A glutamate, set between a phenylalanine and a leucine, marks one strand of the target, a cupin type-2 domain-containing protein. The binder is a nanobody that covers this strand and nearby loops. All structures and effects on binding described here come from computational prediction, not from experiment.

Target sequence: MAVIKAADAPRFELPGIEFTGLAAPSRGSGGLCTWRISVAPGVDSAPHTLDEDEVFMVTAGALRVTPDGEELSAGDAVVVLAGDPIAVRNAGSEPATAYIAIRAGFTPKMADGTAVDTPPWAR

Starting nanobody: EVQLLESGGGEVQPGGSLRLSCAASGFTLSRYDNSWYRQAPGKQREWVSTITYSGRTDYAESVKGRFTISRDNAKNTLYLQMSSLRAEDTAVYYCATDKWEGLKPFEPWKTYWGQGTLVTVKP

The two are predicted to dock like this:
Amino acid sequence: MAVIKAADAPRFELPGIEFTGLAAPSRGSGGLCTWRISVAPGVDSAPHTLDEDEVFMVTAGALRVTPDGEELSAGDAVVVLAGDPIAVRNAGSEPATAYIAIRAGFTPKMADGTAVDTPPWAR
Amino acid sequence: EVQLLESGGGEVQPGGSLRLSCAASGFTLSRYDNSWYRQAPGKQREWVSTITYSGRTDYAESVKGRFTISRDNAKNTLYLQMSSLRAEDTAVYYCATDKWEGLKPFEPWKTYWGQGTLVTVKP
């Protein structure tokens, strides 16, 4: 059993997005990764795909997680299937937050087809 | 060429102290999030500590209050100050930097690892 307290969890930063790394292989989870994001207003990320299904669970604010997808609000969830594009956007005026779950060991692929390393919040 | 080189490992008695260094070349450490990981023989790699590019620090519960992560930007070097060392801290310690490019989140991404430095805390 591994307990990851939010106060002891690693944080990582990209422009306009803060990640709190929860379950991950380096933190006692062999099969699942979870993390929390906080997405600043105006963020519109570059698209990417993953080779595993990813679940987003929105907890505050409003967030779109696919290029042509429905805007999600607190309490909503979406499954983005392996190979389908992810592009995180907060078009609102307040931060949006969500929890994410995915199988450990996934590989992101950028818009140009380049495979990249597992991100630090999930390793 | 991007390189990370750890140093400062060695043998120490329980309760002792060591300072690990991770010298970076080919890029500026402080532009990115930097982390320490450790791996004991036969165990999975364990996250230890992170300092974000904005300077926020986080620690695994097992080391909180005993270890301090820091960066010397003039020397382009990441540090891990370890105190009150215990037998369970025995491991090879690795530094890692998550280098991202571009102005939008999820543009190209690569993780760089050092080759590790061994810390042995005697029984």

Residues are numbered sequentially along each chain, without an antibody numbering scheme.

What happens when the nanobody's CDR2 takes the mutation Y to V at position 53?

The variant is a better predicted binder and becomes the working design. The tyrosine lies against target E13, which valine only grazes. Meanwhile, binder T52 gains contact with target R11, and binder K64 with target D8. Removing the bulky ring may let these other residues settle closer.

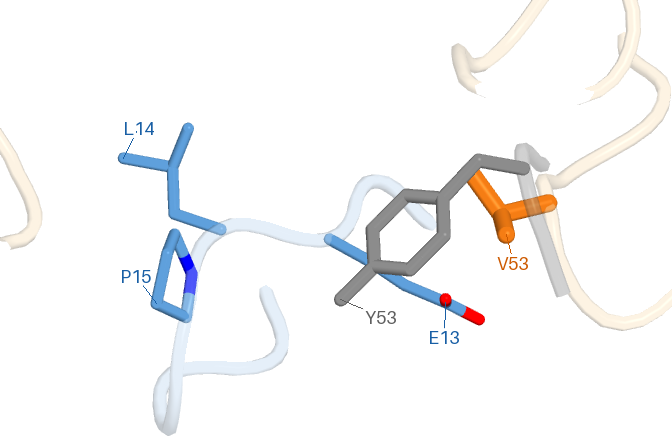
Y to V at position 53, with the old side chain in gray, the new one in orange and target E13, L14 and P15 in blue. In every panel, a dashed line is a polar contact in that particular model; the discussion ignores those that don't recur across predictions.

How does T to W at position 111, in CDR3, fare?

It comes out far behind in the prediction and is dropped. The threonine touches target D117 and R123 and hydrogen-bonds to the arginine. With tryptophan, the nanobody cannot be placed reliably, so it is only an inference that the large ring does not fit.

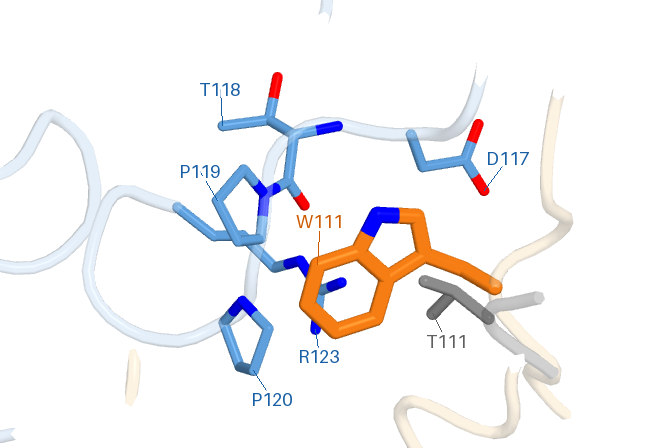
T to W at position 111, overlaid on the earlier pose beside target D117, P120 and R123.

What is the effect of P to Y at position 105, also in CDR3?

Predicted binding is about the same, and proline stays. Tyrosine keeps the contacts with target L14, I17 and S45 but loses the backbone hydrogen bond to A46. Binder W109 trades target M110 for P120 and W121. The losses and gains may roughly cancel.

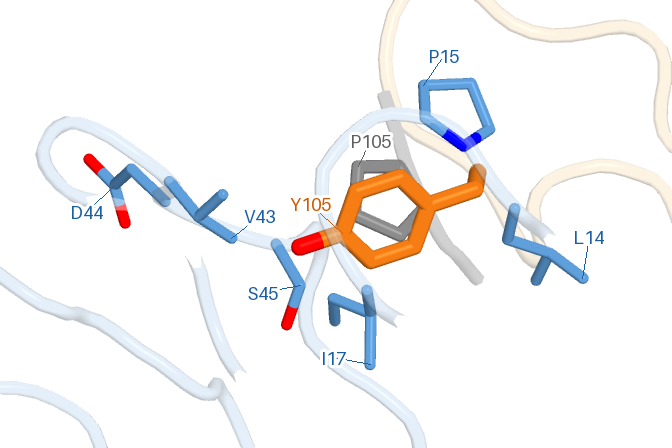
P to Y at position 105, with target L14, I17 and S45.

What does Y to N at position 59 do in CDR2?

The predicted effect is positive, and the mutation is kept. Both side chains merely brush target D8. Binder D33 gains a contact with target E13, but nothing at the mutated position clearly explains the improvement.

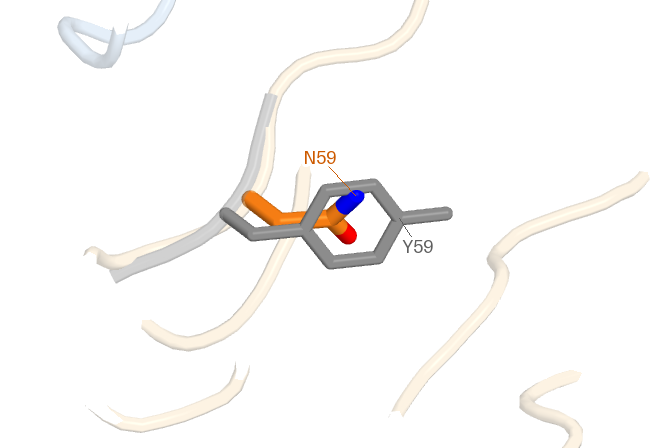
Y to N at position 59, with no target residue close enough to show.

How does P to H at position 105 compare with the working design?

It is a poorer predicted binder and is set aside. Histidine retains target S45 but loses L14, P15, I17 and the backbone bond to A46. Tyrosine also gives up that bond at no evident cost, so the lost hydrophobic contact is the likelier cause. New polar links, from binder Y37 to target R123 and binder R56 to target E18, do not make up the difference.

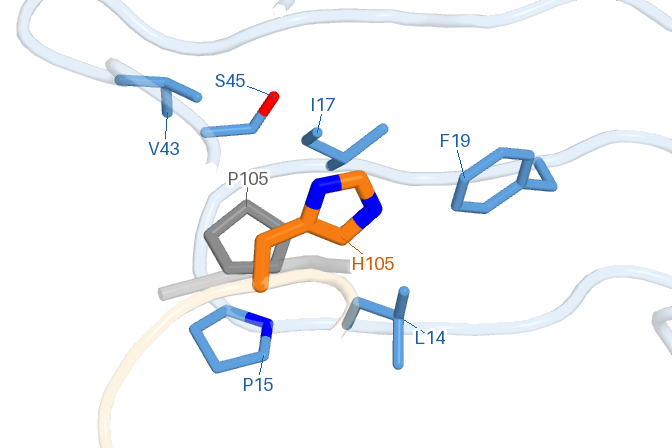
P to H at position 105, with target L14, P15, I17 and S45.

What follows from T to I at position 111?

This step is computed to be strongly unfavorable, so threonine remains. Isoleucine, branched like threonine, sits against target D117 and R123, but it has no hydroxyl and the hydrogen bond to R123 disappears. Nonpolar contact seems a poor substitute between these charged residues.

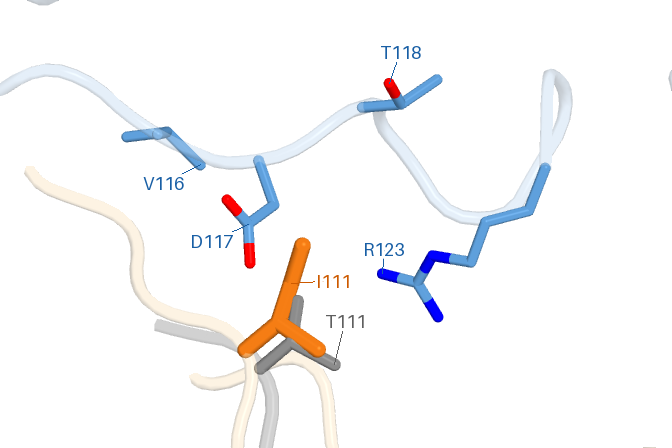
T to I at position 111, with target V116, D117, T118 and R123.

Where does S to D at position 54, in CDR2, leave the design?

It comes out far behind in the prediction and is discarded. Serine hydrogen-bonds to target E13 through both backbone and side chain. Aspartate loses these bonds and puts a negative charge beside the glutamate. Repulsion may explain why binder T52 also lets go of E13 and binder D33 no longer rests against it.

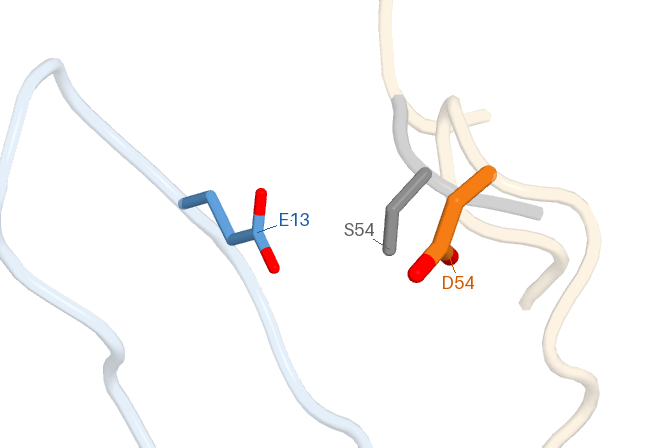
S to D at position 54, with target E13.

And S to N at position 54?

The predicted effect is strongly negative, and serine stays. Asparagine is neutral and still hydrogen-bonds to target E13, yet the backbone bond is lost, as is the bond from binder T52. Charge alone therefore cannot explain both results. This turn probably needs a small residue to arrange its donors around the glutamate.

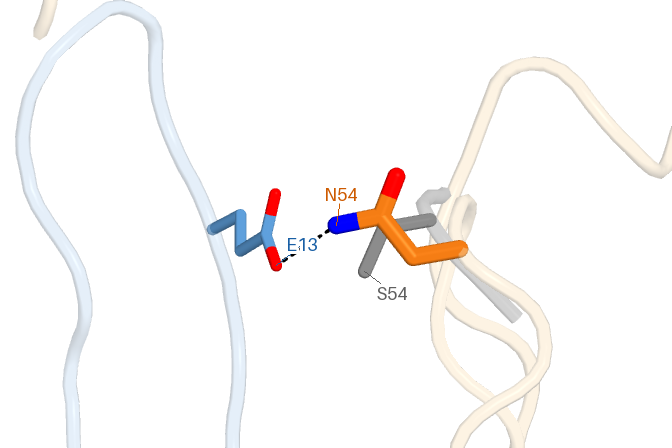
S to N at position 54, with target E13.

What comes of T to M at position 111?

The variant is a much poorer predicted binder and is not kept. It has no dependable placement from which to read contacts. Tryptophan, isoleucine and methionine are all larger than threonine and lack its hydroxyl, suggesting that the space beside target D117 and R123 suits a small polar group.

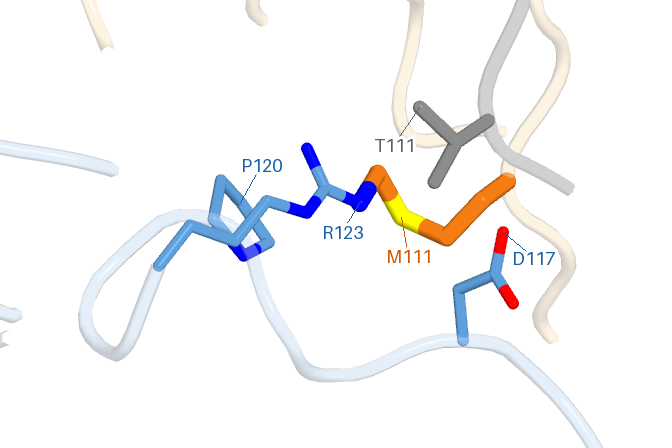
T to M at position 111, with target D117, P120 and R123.

How does the design respond to W to V at position 100, in CDR3?

It comes out behind in the prediction, so tryptophan is retained. The broad ring spans target L14 and P15, whereas valine reaches only L14. Valine is hydrophobic too, but apparently too short to cover the patch.

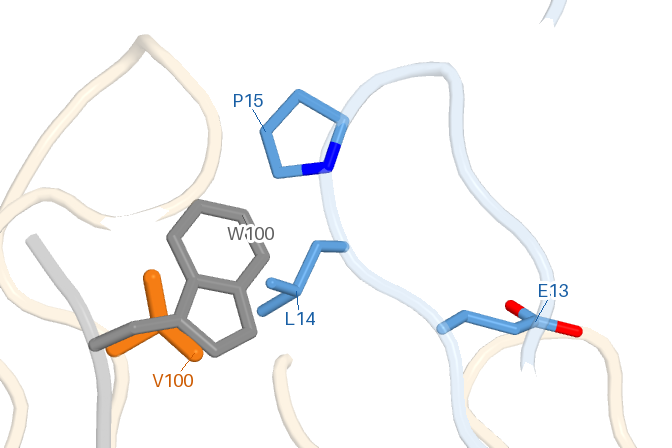
W to V at position 100, with target E13, L14 and P15.

What about D to N at position 33, in CDR1?

This mutation is computed to be favorable and joins the working design. Aspartate touches target F12 and E13 and hydrogen-bonds to the E13 backbone, but holds its charge near the glutamate's. Asparagine has nearly the same shape and preserves these interactions, presumably without the repulsion. Contacts also form between binder V53 and target E13, binder F106 and target I17, and binder W109 and target P108.

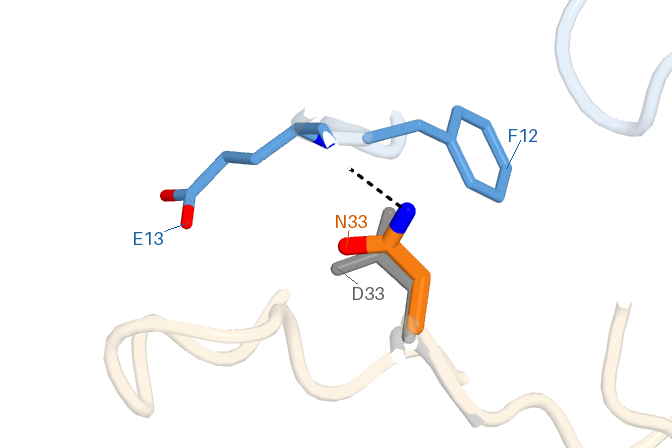
D to N at position 33, with target F12 and E13.

What does F to A at position 106 do in CDR3?

It gives a poorer predicted binder and is dropped. Phenylalanine nestles among target L14, I17, F19, S45, H48 and W121, a largely hydrophobic and aromatic pocket. Alanine makes no lasting contact, and neighboring binder P105 loses target L14. The emptied pocket is the probable cost, despite some new contacts elsewhere.

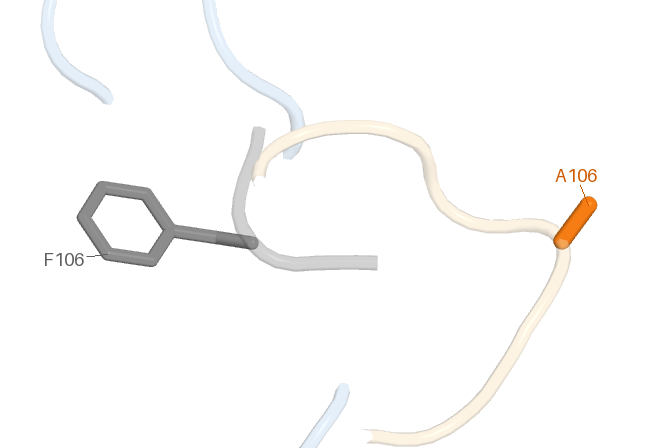
F to A at position 106, with the old binder overlaid on the new pose and no target residue close enough to show.

What is the result of N to A at position 33?

The step is computed to be strongly unfavorable, and asparagine stays. Alanine hardly reaches target F12 and has no polar side chain to bond with the E13 backbone. Binder T52 and V53 lose their hold on E13 as well. Removing the charge is evidently not enough: the amide seems to anchor this cluster.

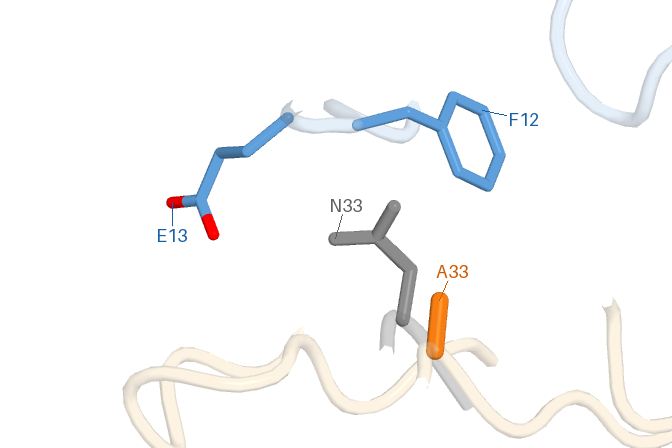
N to A at position 33, with target F12 and E13.

How does E to W at position 107, in CDR3, turn out?

It comes out about level in the prediction, and the working design keeps glutamate. That residue only skims target A46 and M110, and tryptophan finds no steady partner. Binder P105 and F106 lose some hydrophobic contact while binder W109 and Y37 gain interactions, perhaps an even exchange.

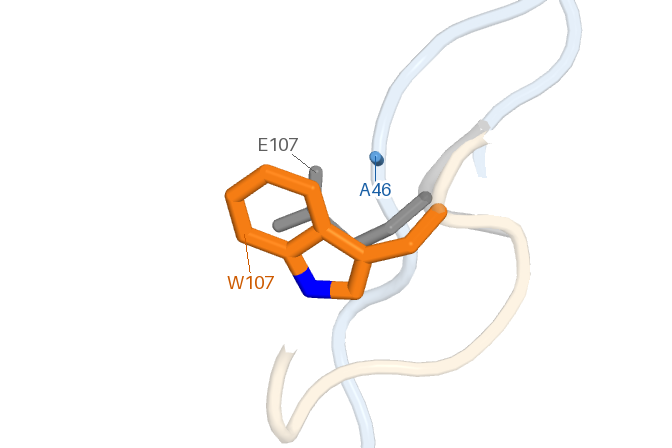
E to W at position 107, with target A46.

What happens with T to K at position 50, in CDR2?

The predicted effect is strongly negative, so threonine remains. It rests against the ring of target F12, while the lysine variant has no reliable placement. A long, charged side chain plausibly fits badly against this nonpolar surface, though there are no contacts to confirm it.

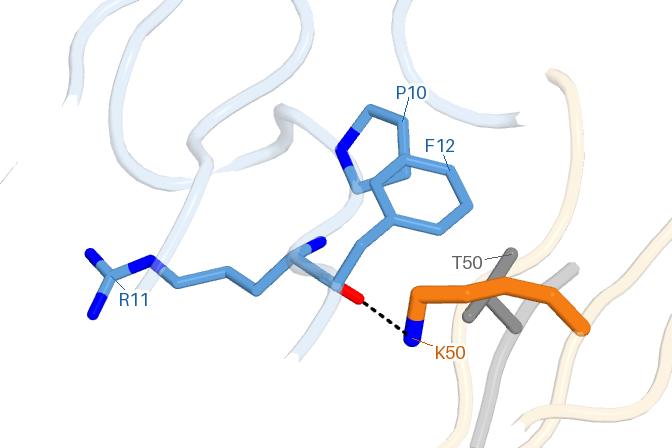
T to K at position 50, with target P10, R11 and F12.

How does W to R at position 100 fare?

It makes a much poorer predicted binder and is discarded. Arginine touches target P15 but loses L14. Binder N33 and V53 also lose contact with target E13, and binder F106 with target I17, while binder R56 gains a salt bridge to target E18. Valine and arginine each cover only part of the patch, and arginine's charge may add a further cost on this hydrophobic surface.

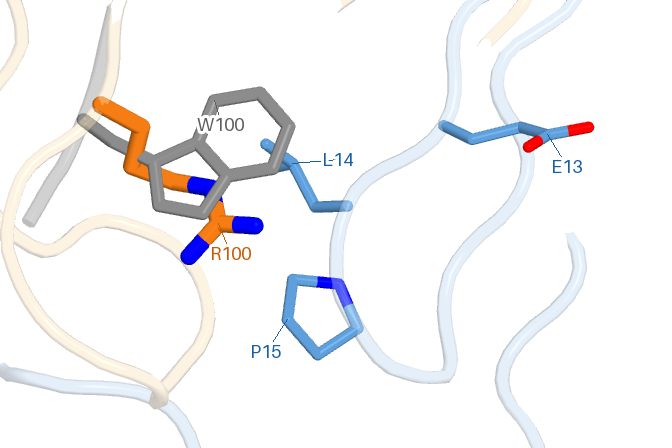
W to R at position 100, with target E13, L14 and P15.

The best design carries three mutations: Y to V at position 53, Y to N at position 59 and D to N at position 33. It comes out far ahead of the starting nanobody in the prediction, and its interface is modelled with confidence.

Final nanobody: EVQLLESGGGEVQPGGSLRLSCAASGFTLSRYNNSWYRQAPGKQREWVSTITVSGRTDNAESVKGRFTISRDNAKNTLYLQMSSLRAEDTAVYYCATDKWEGLKPFEPWKTYWGQGTLVTVKP

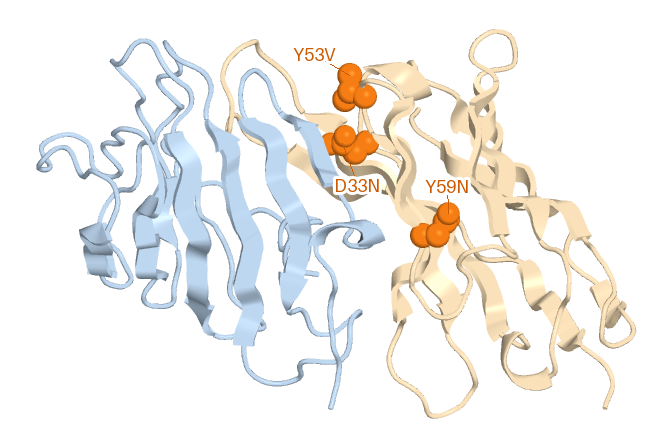
The final complex, with the target in pale blue, the binder in pale orange and the side chains that differ from the start as orange spheres.

Against this target, the predictions favor neutral hydrogen-bond donors around target E13: asparagine at binder position 33 and serine at 54, supported by T52. They also favor compact threonines at binder position 50, against target F12, and at 111, beside target D117 and R123. Smaller residues do better than tyrosine at binder positions 53 and 59, for less certain reasons.

The hydrophobic surface around target L14 is best covered by a broad ring at binder position 100, proline or tyrosine at 105, and a pocket-filling phenylalanine at 106. The predictions argue against negative charge near target E13, bulkier side chains at binder positions 50, 54 and 111, shrinking binder N33, W100 or F106, and putting a charged residue at binder position 100.